Substitutions in a nanobody designed against a DsbE homolog

The target is the thiol:disulfide interchange protein DsbE homolog from Paracoccus denitrificans.

Target sequence: LLRDDPDALPSAMIGREAPSVGEATLPGKVQLTDEMLRQPGVKLVNFWASWCPPCRAEHPTLTELSARLPVYGVDLKDPEGAALGFLSEHGDPFHALAADPRGRVAIDWGVTAPPETFIIDGSGRILHRHAGPLVREDYTNRFLPELEKALAAE

Starting nanobody, numbered sequentially along the chain: QLQLVESGGGLVQPGGSLRLSCEASGFTISNVFTYWYRQAPGKQRELVAFIWFDGDTNYADSVKGRFTISRDNAKNTVYLQMNSLRPEDTAIYYCVTRIFTEISTPPYWGKGTPVTVSS

Modelled complex:
């Protein structure tokens, strides 16, 4: 039997310190580091790829969010040229980026497909994992309340 | 209709081997991401093994070197070869995939196949 609920994938990472983001990045971009995740303030980590249609669909939401708080990206299994082309065409909302060409960062974070967005607190702990794009009711009814709760607790 | 059907679970002694199968229907397994999760009694589900659409594989540290995930595109099937089994590998093993639409990535789960490793 198949389950219909896209959020039925549990995450054992909630409440834990965020795993490493690795040491790779995209040419010309600010490298995302593990230390950045431990800085004070709520921040987001978004797993994405240029070949990912729903990642394109959520891109305007990420742009809006990047004006409010740090938004970091992990570029998953994506040729560098394709990734840079995507950001050039659609804008780059990310304050810093990591590259995950082998999927090792994704596995450590429990990410099974892009897009996924994590809310990280000021001590580097994962407060929330959102599987799927930040669009429509998934954004307004599921993700945004968790983000506002995290921001209010700062 | 999209389906994933696991098989190959059972009872095995420590040190033994099992091969789990996950047969897909209604979609092409080589166009998606396929994973094996497991859930032991009273525990949260944990990711075990992962095969990317390009054939790259990743493993949880707890099974690396003992388990191998593979894919047979002609049979539309993903396998999990489990060697050197330990009592802590006892769990229900689920095959899971993610399928993209323009605005979603819904997961599809198999029914699960139980594996018991008894000392």
């Amino acid at each position: 039997l198949l389950r219909d609920d896209p959020d039925a994938l549990p995450s054992a990472m909630i409440g834990r310190e965020a795993p490493s983001v690795g040491e790779a990045t995209l040419p010309g971009k600010v490298q995302l580091t593990d230390e950045m995740l431990r800085q004070p303030g709520v921040k987001l980590v978004n797993f994405w790829a240029s070949w990912c249609p729903p990642c394109r669909a959520e891109h305007p939401t990420l742009t809006e969010l990047s004006a409010r708080l740090p938004v970091y990206g992990v570029d998953l299994k994506d040729p560098e040229g394709a990734a840079l082309g995507f950001l050039s065409e659609h804008g780059d909302p990310f304050h810093a980026l990591a590259a995950d060409p082998r999927g090792r960062v994704a596995i450590d974070w429990g990410v099974t497909a892009p897009p996924e967005t994590f809310i990280i607190d000021g001590s580097g702990r994962i407060l929330h994992r959102h599987a799927g794009p930040l669009v429509r009711e998934d954004y307004t009814n599921r993700f945004l309340p968790e983000l506002e709760k995290a921001l209010a607790a700062e | 209709q999209l389906q994933l059907v696991e098989s190959g679970g059972g009872l095995v002694q420590p040190g033994g081997s099992l091969r789990l199968s996950c047969e897909a229907s209604g979609f092409t397994i080589s166009n998606v991401f396929t994973y094996w999760y497991r859930q032991a009694p009273g525990k949260q589900r944990e990711l075990v093994a992962f095969i990317w659409f390009d054939g790259d594989t990743n493993y949880a540290d707890s099974v690396k070197g003992r388990f191998t995930i593979s894919r047979d595109n002609a049979k539309n099937t993903v396998y999990l070869q489990m060697n050197s089994l330990r009592p802590e590998d006892t769990a229900i093993y689920y095959c899971v995939t993610r399928i993209f639409t323009e605005i979603s990535t819904p997961p599809y789960w198999g029914k699960g196949t139980p594996v018991t490793v008894s000392s």

All structures and binding outcomes described here are computed predictions, and none has been measured.

The first step makes T105V and P106D in the binder's CDR3. T105 only grazes the target around P54 and P114, and P106 has no lasting contact. Predicted binding is essentially unchanged, so the starting design remains the template, the best design so far. V105 rests on target P54 and D106 forms a salt bridge with target R3, but binder F100 loses its own contact with P54, so gains and losses may cancel.

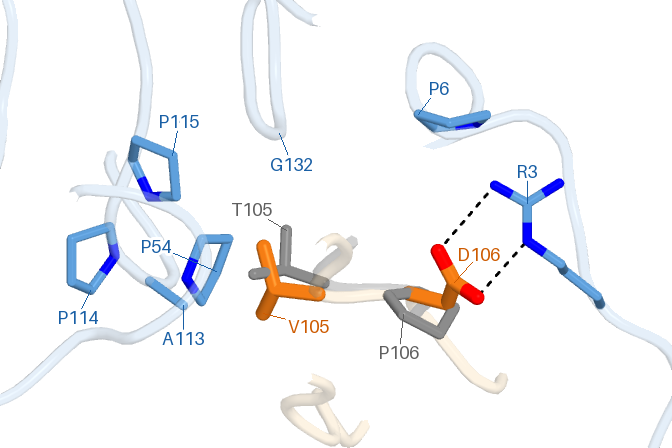
T105V and P106D near target R3, P54 and P114, with old side chains gray, new ones orange and target residues blue. Here and below, any dashes link polar atoms that lie close in one sampled model; a bond that most other predictions lack is treated as absent in the text.

Next come F50V, D54E, R98W and T101F. In the template, F50 lies against target I107 and T112, D54 pairs with target K77, and T101 brushes target P53 and P54. R98 touches target L9 and A113, hydrogen-bonds to T112 and pairs with E116. The variant is far inferior by the score and is dropped. The model cannot place it reliably, so no contacts explain the result, though losing the arginine's polar interactions is a plausible cost.

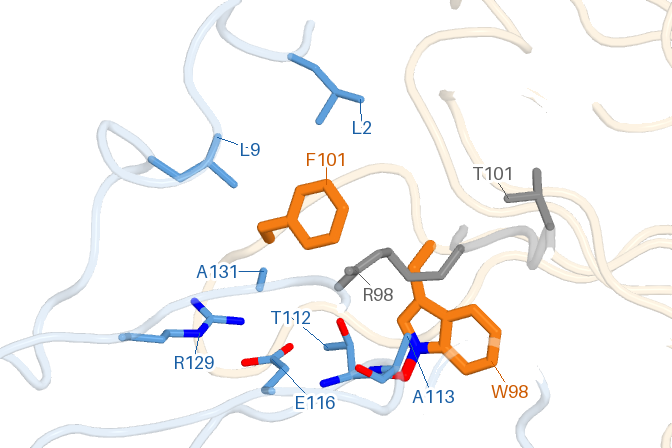
R98W and T101F, with target L9, T112, A113 and E116.

Step three combines F33P in CDR1 with F100Y. Both phenylalanines lie against target W51, A113 and P114, and F100 also reaches P54. Predicted binding is reduced, and the template stands. Y100 keeps most of those contacts, whereas P33 makes none that persist. Proline, which restricts the backbone and lacks an amide hydrogen, may be the poorer fit.

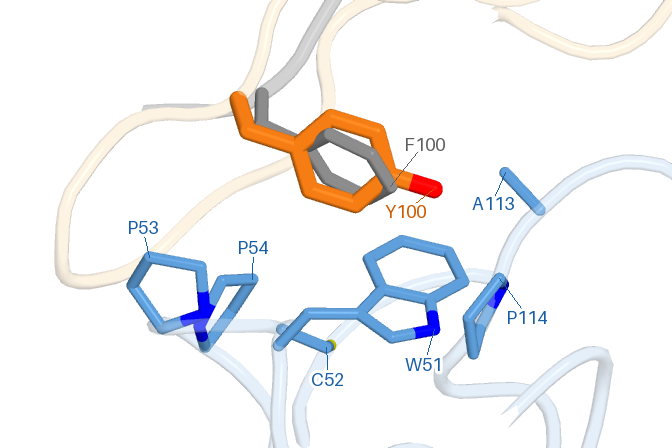
F100Y beside target W51, P54 and P114.

Step four makes P107G and Y108M. P107 sits against target D5, P6 and L9, while Y108 has no stable partner. The pair is predicted to be helpful and enters the template. G107 hardly meets the target, but M108 now reaches target L2, and binder W109 moves from target L9 to P6. A flexible, nonpolar methionine may suit that leucine, although the two substitutions are not tested separately.

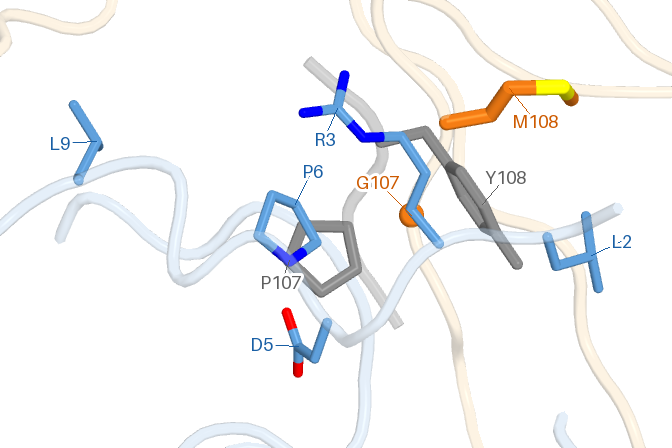
P107G and Y108M with target L2, D5, P6 and L9.

N58Y and F100Y follow. N58 hydrogen-bonds to the backbone of target R102 and touches I107, and F100 covers the target's W51 to P54 stretch and P114. The change is predicted to be harmless but no improvement, and it is not kept. Y100 adds a hydrogen bond to the backbone of target P114. Y58 keeps the I107 contact but loses the bond to target R102, and binder D56 loses its salt bridge there too, which may offset the gain.

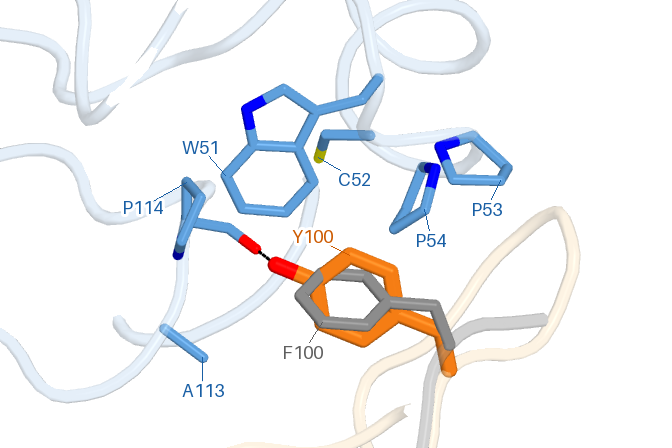
F100Y with target W51, C52, P53, P54 and P114.

Step six joins F33P and I99K to the reversions G107P and M108Y. Here F33 touches target T112 and A113, I99 has no regular contact, G107 skims target R3 and P6, and M108 meets target L2. By the model, this design is much less likely to bind, and it is set aside. The binder shifts on the target, with P107 against target P6 and D7 and the other three new residues unengaged. Proline at 33 and the loss of the methionine contact could both contribute.

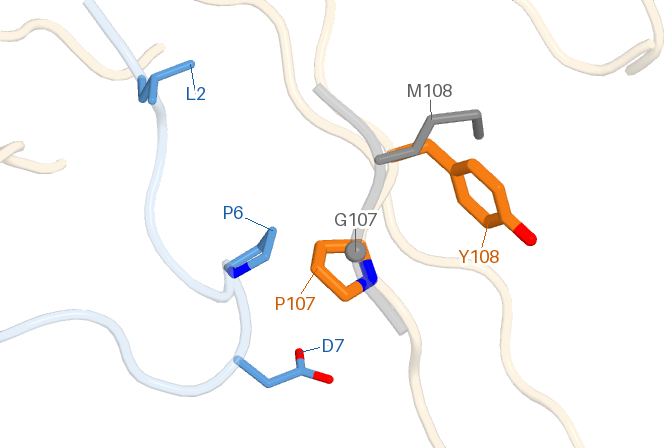
G107P and M108Y near target L2, P6 and D7.

Step seven brings together N58Y, T105V, P106D and G107P. N58 holds the target's R102 backbone and I107, T105 and G107 make only glancing contacts, and P106 has no steady one. Predicted binding is improved, and all four pass into the template alongside M108. Y58 lies on target I107, the three CDR3 residues touch little or nothing, and binder Y35 regains a hydrogen bond to the backbone of target T112. The direct contacts do not explain the gain well, and a subtly better seating is one possibility.

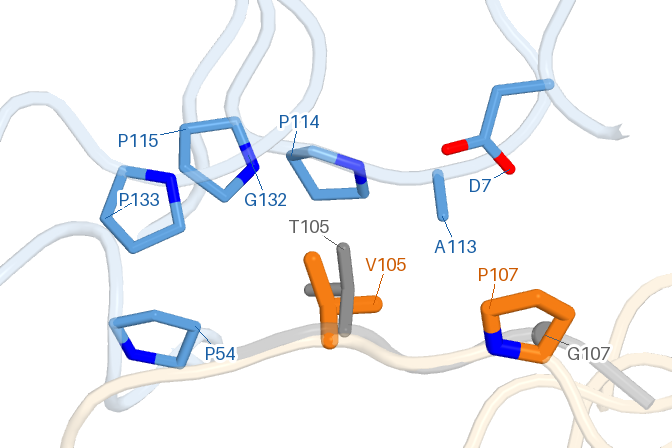
T105V and G107P with target D7, P54, P114 and P133.

The next substitutions are W52Y and E102Y. Binder W52 lies across target L76 and K77, and binder E102 forms a salt bridge with target R56. They are predicted to be very harmful, so neither is kept. Y52 still touches target K77 and bonds to the backbone of G103 but no longer reaches L76, while Y102 trades the salt bridge for contact with target A57. The broader ring, the negative charge or both probably matter.

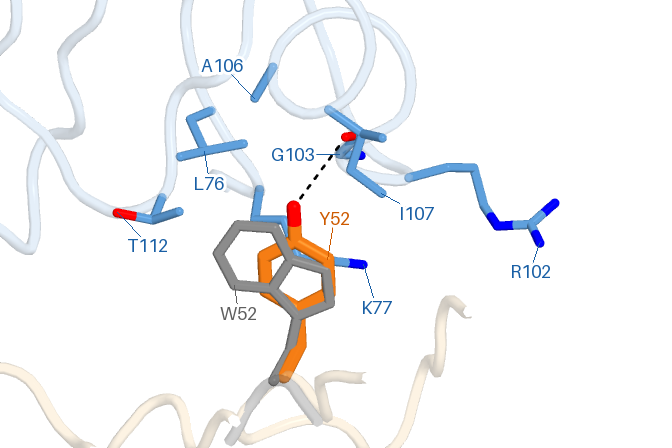
W52Y among target L76, K77, G103 and I107.

Step nine makes W52E, F53I, D56Q and V105F. In CDR2, W52 covers target L76 and K77, F53 leans on target W51, and D56 pairs with target K77 and R102. V105 lightly touches a proline-rich patch around target P114 and P133. Predicted binding falls sharply, and the template is retained. No dependable complex emerges, but removing two aromatic rings and a charge partner plausibly undoes much of CDR2's contribution.

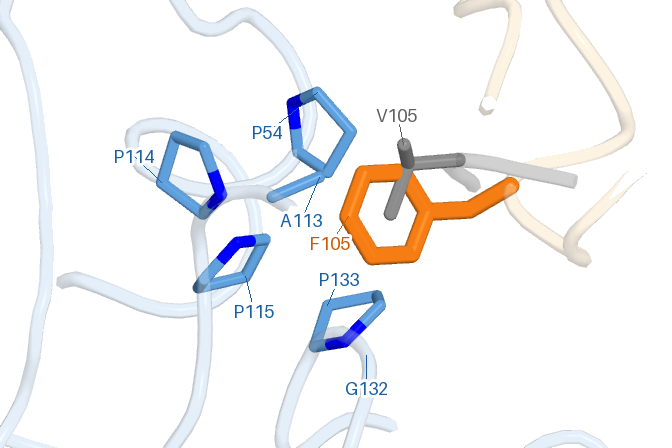
V105F near target P54, P114, P115 and P133.

Step ten tries D56E, E102M, I103Q and V105F. D56 pairs with target K77 and R102, and E102 with target R56, while I103 and V105 skirt the surface around target P54 and P133. This design is also far inferior by the score and is discarded. Its position on the target is uncertain, so disturbed salt bridges and crowding by phenylalanine at 105 are only conjectures.

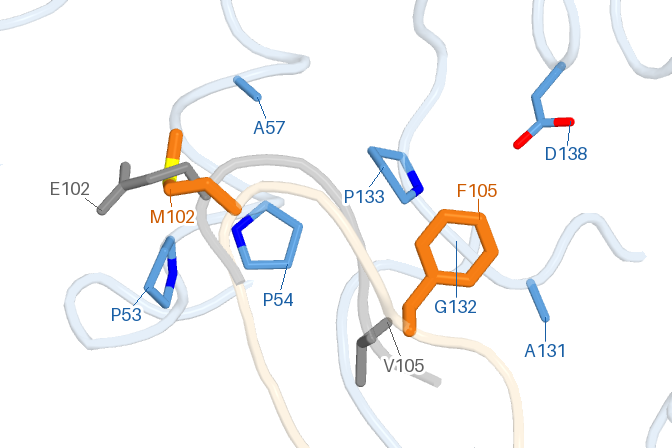
V105F and E102M with target P53, P54, A57 and P133.

F53W and E102D come next, replacing the ring that meets target W51 and the carboxylate that pairs with target R56. The model finds the variant less likely to bind, leaving the template as it is. W53 keeps target W51 and adds K77, but D102 only brushes R56 and forms no salt bridge. Aspartate is one methylene shorter than glutamate, so reach may matter here as well as charge.

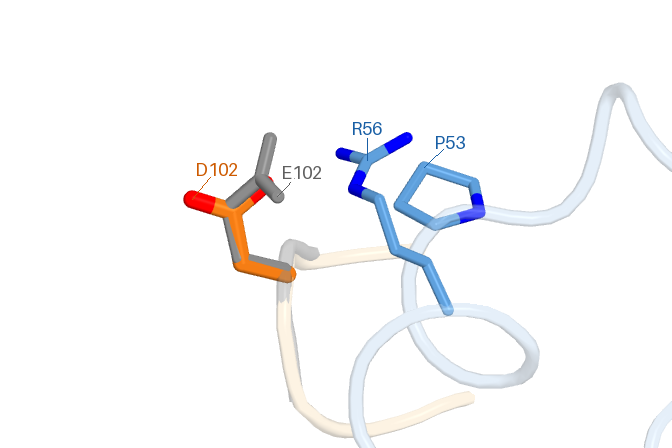
E102D beside target P53 and R56.

Step twelve makes F50T and P107K. F50 rests on target I107, and P107 just reaches target D7. Predicted binding is reduced, and the pair is left behind. K107 hydrogen-bonds to the backbone of target P6, but T50 scarcely meets I107, and binder Y35 loses its bond to target T112. A small polar side chain probably covers the isoleucine less well than a phenyl ring.

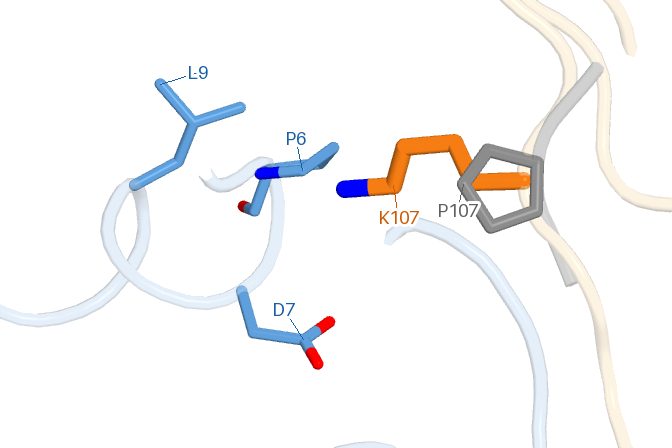
P107K with target P6, D7 and L9.

Step thirteen introduces W52R, F53V, E102D and I103V. The two aromatics contact target L76, K77 and W51, E102 pairs with target R56, and I103 has only marginal contacts. The set is predicted to be strongly harmful and is not adopted. The model settles on no trustworthy arrangement. Arginine near target K77 could be repelled, and the changes also remove aromatic surface and shorten the acid at 102.

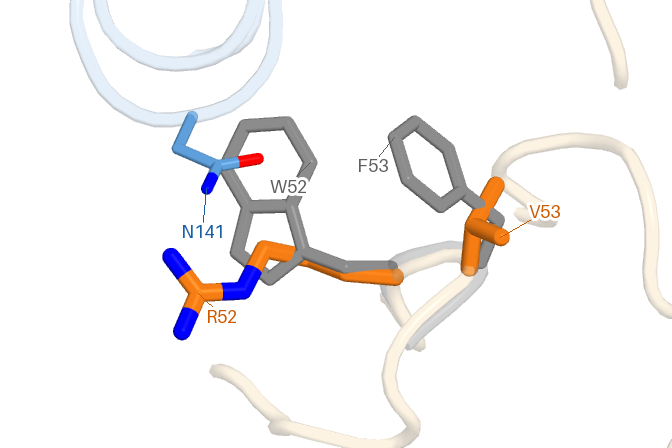
W52R and F53V with target N141, the old binder laid onto the new pose.

Step fourteen combines F33P and I99K with the reversions Y58N and V105T. F33 now touches target W51 and A113, Y58 sits on target I107, I99 has no fixed partner, and V105 grazes the proline-rich patch. The result is inferior by the score, so the template holds. N58 keeps target I107, T105 meets target P54, and K99 finds no partner. P33 makes little contact and binder F100 loses target W51, again consistent with proline at 33 unsettling its surroundings.

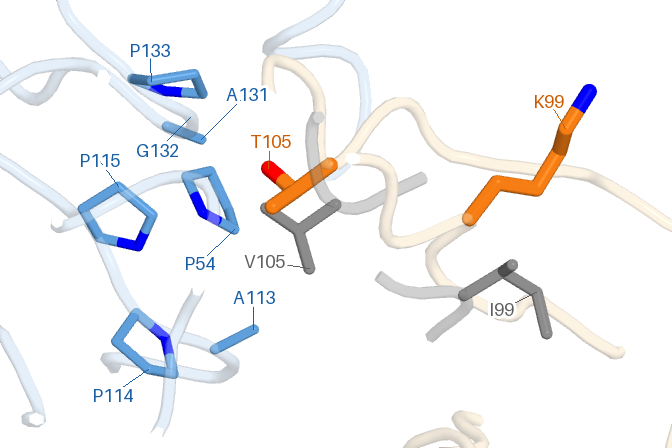
V105T and I99K near target P54, P114 and P133.

Step fifteen makes V32S, F33V and T34M in CDR1, together with F100Y. V32 and T34 have no sustained target contact, F33 touches target W51 and A113, and F100 lies on target W51, P54 and P114. Predicted binding is greatly improved, and this becomes the template. None of the three new CDR1 residues engages the target steadily. Y100 lies against target W51, P53 and P54 and hydrogen-bonds to the P114 backbone, while binder W52 gains target W51 and binder F50 regains target T112. Since F100Y brings no net gain in two earlier combinations, the CDR1 changes may help indirectly, by letting these rings settle. The ring at 33 is evidently dispensable here.

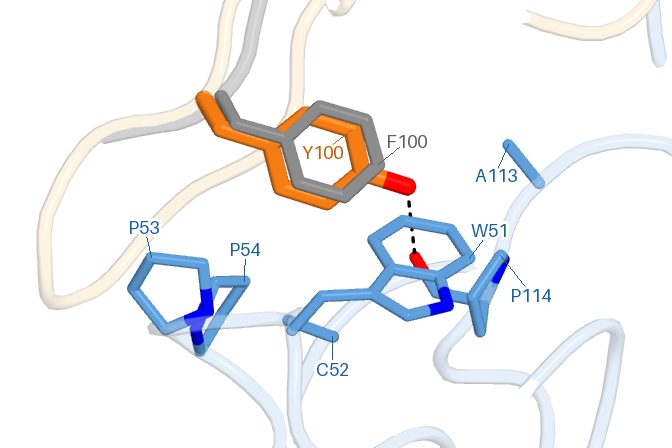
F100Y against target W51, P53, P54 and P114.

D56E, Y100M, E102I and V105F follow. D56 pairs with target K77 and R102, Y100 has the contacts just described, E102 pairs with target R56, and V105 remains at the edge of contact. The variant is much less likely to bind, by the model, and is rejected. E56 exchanges target K77 for R104, M100 retains only target P54, and I102 touches target P53 with no salt bridge. F105 gains contacts around target G132 and P133, apparently too little to repay the lost ring and polar interactions.

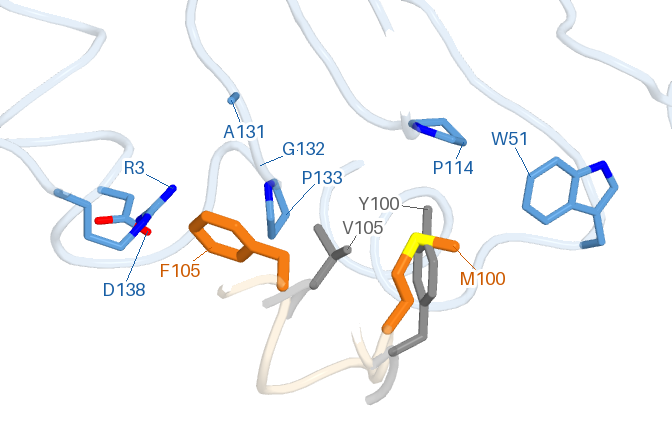
Y100M and V105F with target W51, P114, G132 and P133.

Step seventeen makes Y35M, W52D, F53W and R98H. Y35 bonds to the backbone of target T112, W52 covers target W51, L76 and K77, and F53 also meets W51. R98 pairs with target D5 and D7, bonds to T112 and touches A113. Predicted binding is heavily reduced, and the template stays. M35 touches target T112 without the hydrogen bond, D52 pairs with target K77 but leaves W51 and L76, and W53 touches W51 and K77. H98 keeps target A113 and bonds to D7 but forms no salt bridges, and binder Y100 loses target W51 and P53. The new charge pair seems a poor exchange for so much packing and hydrogen bonding.

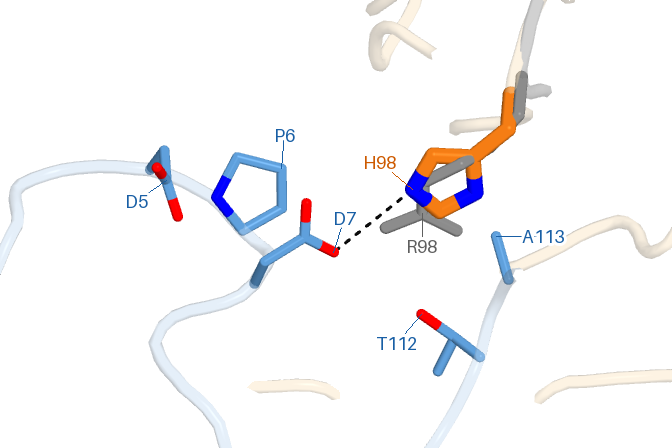
R98H with target D5, D7, T112 and A113.

The best design overall comes from step fifteen. It carries V32S, F33V, T34M, N58Y, F100Y, T105V, P106D and Y108M, is far superior to the start by the score, and has a confidently predicted interface.

Final sequence: QLQLVESGGGLVQPGGSLRLSCEASGFTISNSVMYWYRQAPGKQRELVAFIWFDGDTYYADSVKGRFTISRDNAKNTVYLQMNSLRPEDTAIYYCVTRIYTEISVDPMWGKGTPVTVSS

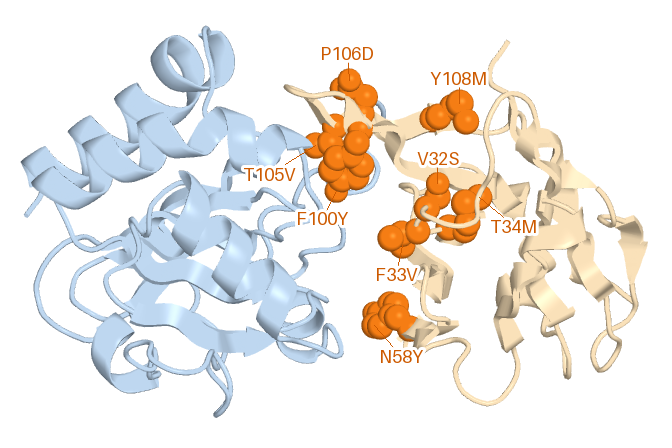
The whole final complex, with the target pale blue, the binder pale orange and side chains that differ from the start as orange spheres.

The predictions favor a binder that surrounds target W51 and the nearby prolines with aromatic side chains: W52, F53 and Y100, with the tyrosine also bonding to the target's P114 backbone. Binder F50 and Y58 cover target I107, Y35 bonds to the backbone of target T112, and Y37 and W109 meet target P6. Around this packing they favor complementary charges of sufficient reach: binder D54 and D56 at target K77, D56 also at target R102, glutamate at 102 for target R56, and arginine at 98 for target D5 and D7. The best design also has serine, valine and methionine at 32 to 34, whose contribution appears indirect.

The predictions disfavor proline at binder position 33, phenylalanine at 105, smaller residues at 50, and every tested replacement of W52, R98 or E102. Because substitutions always come in groups, these are recurring patterns rather than isolated effects. New contacts at the margins generally do not improve predicted binding when the central aromatic packing or salt bridges are given up for them.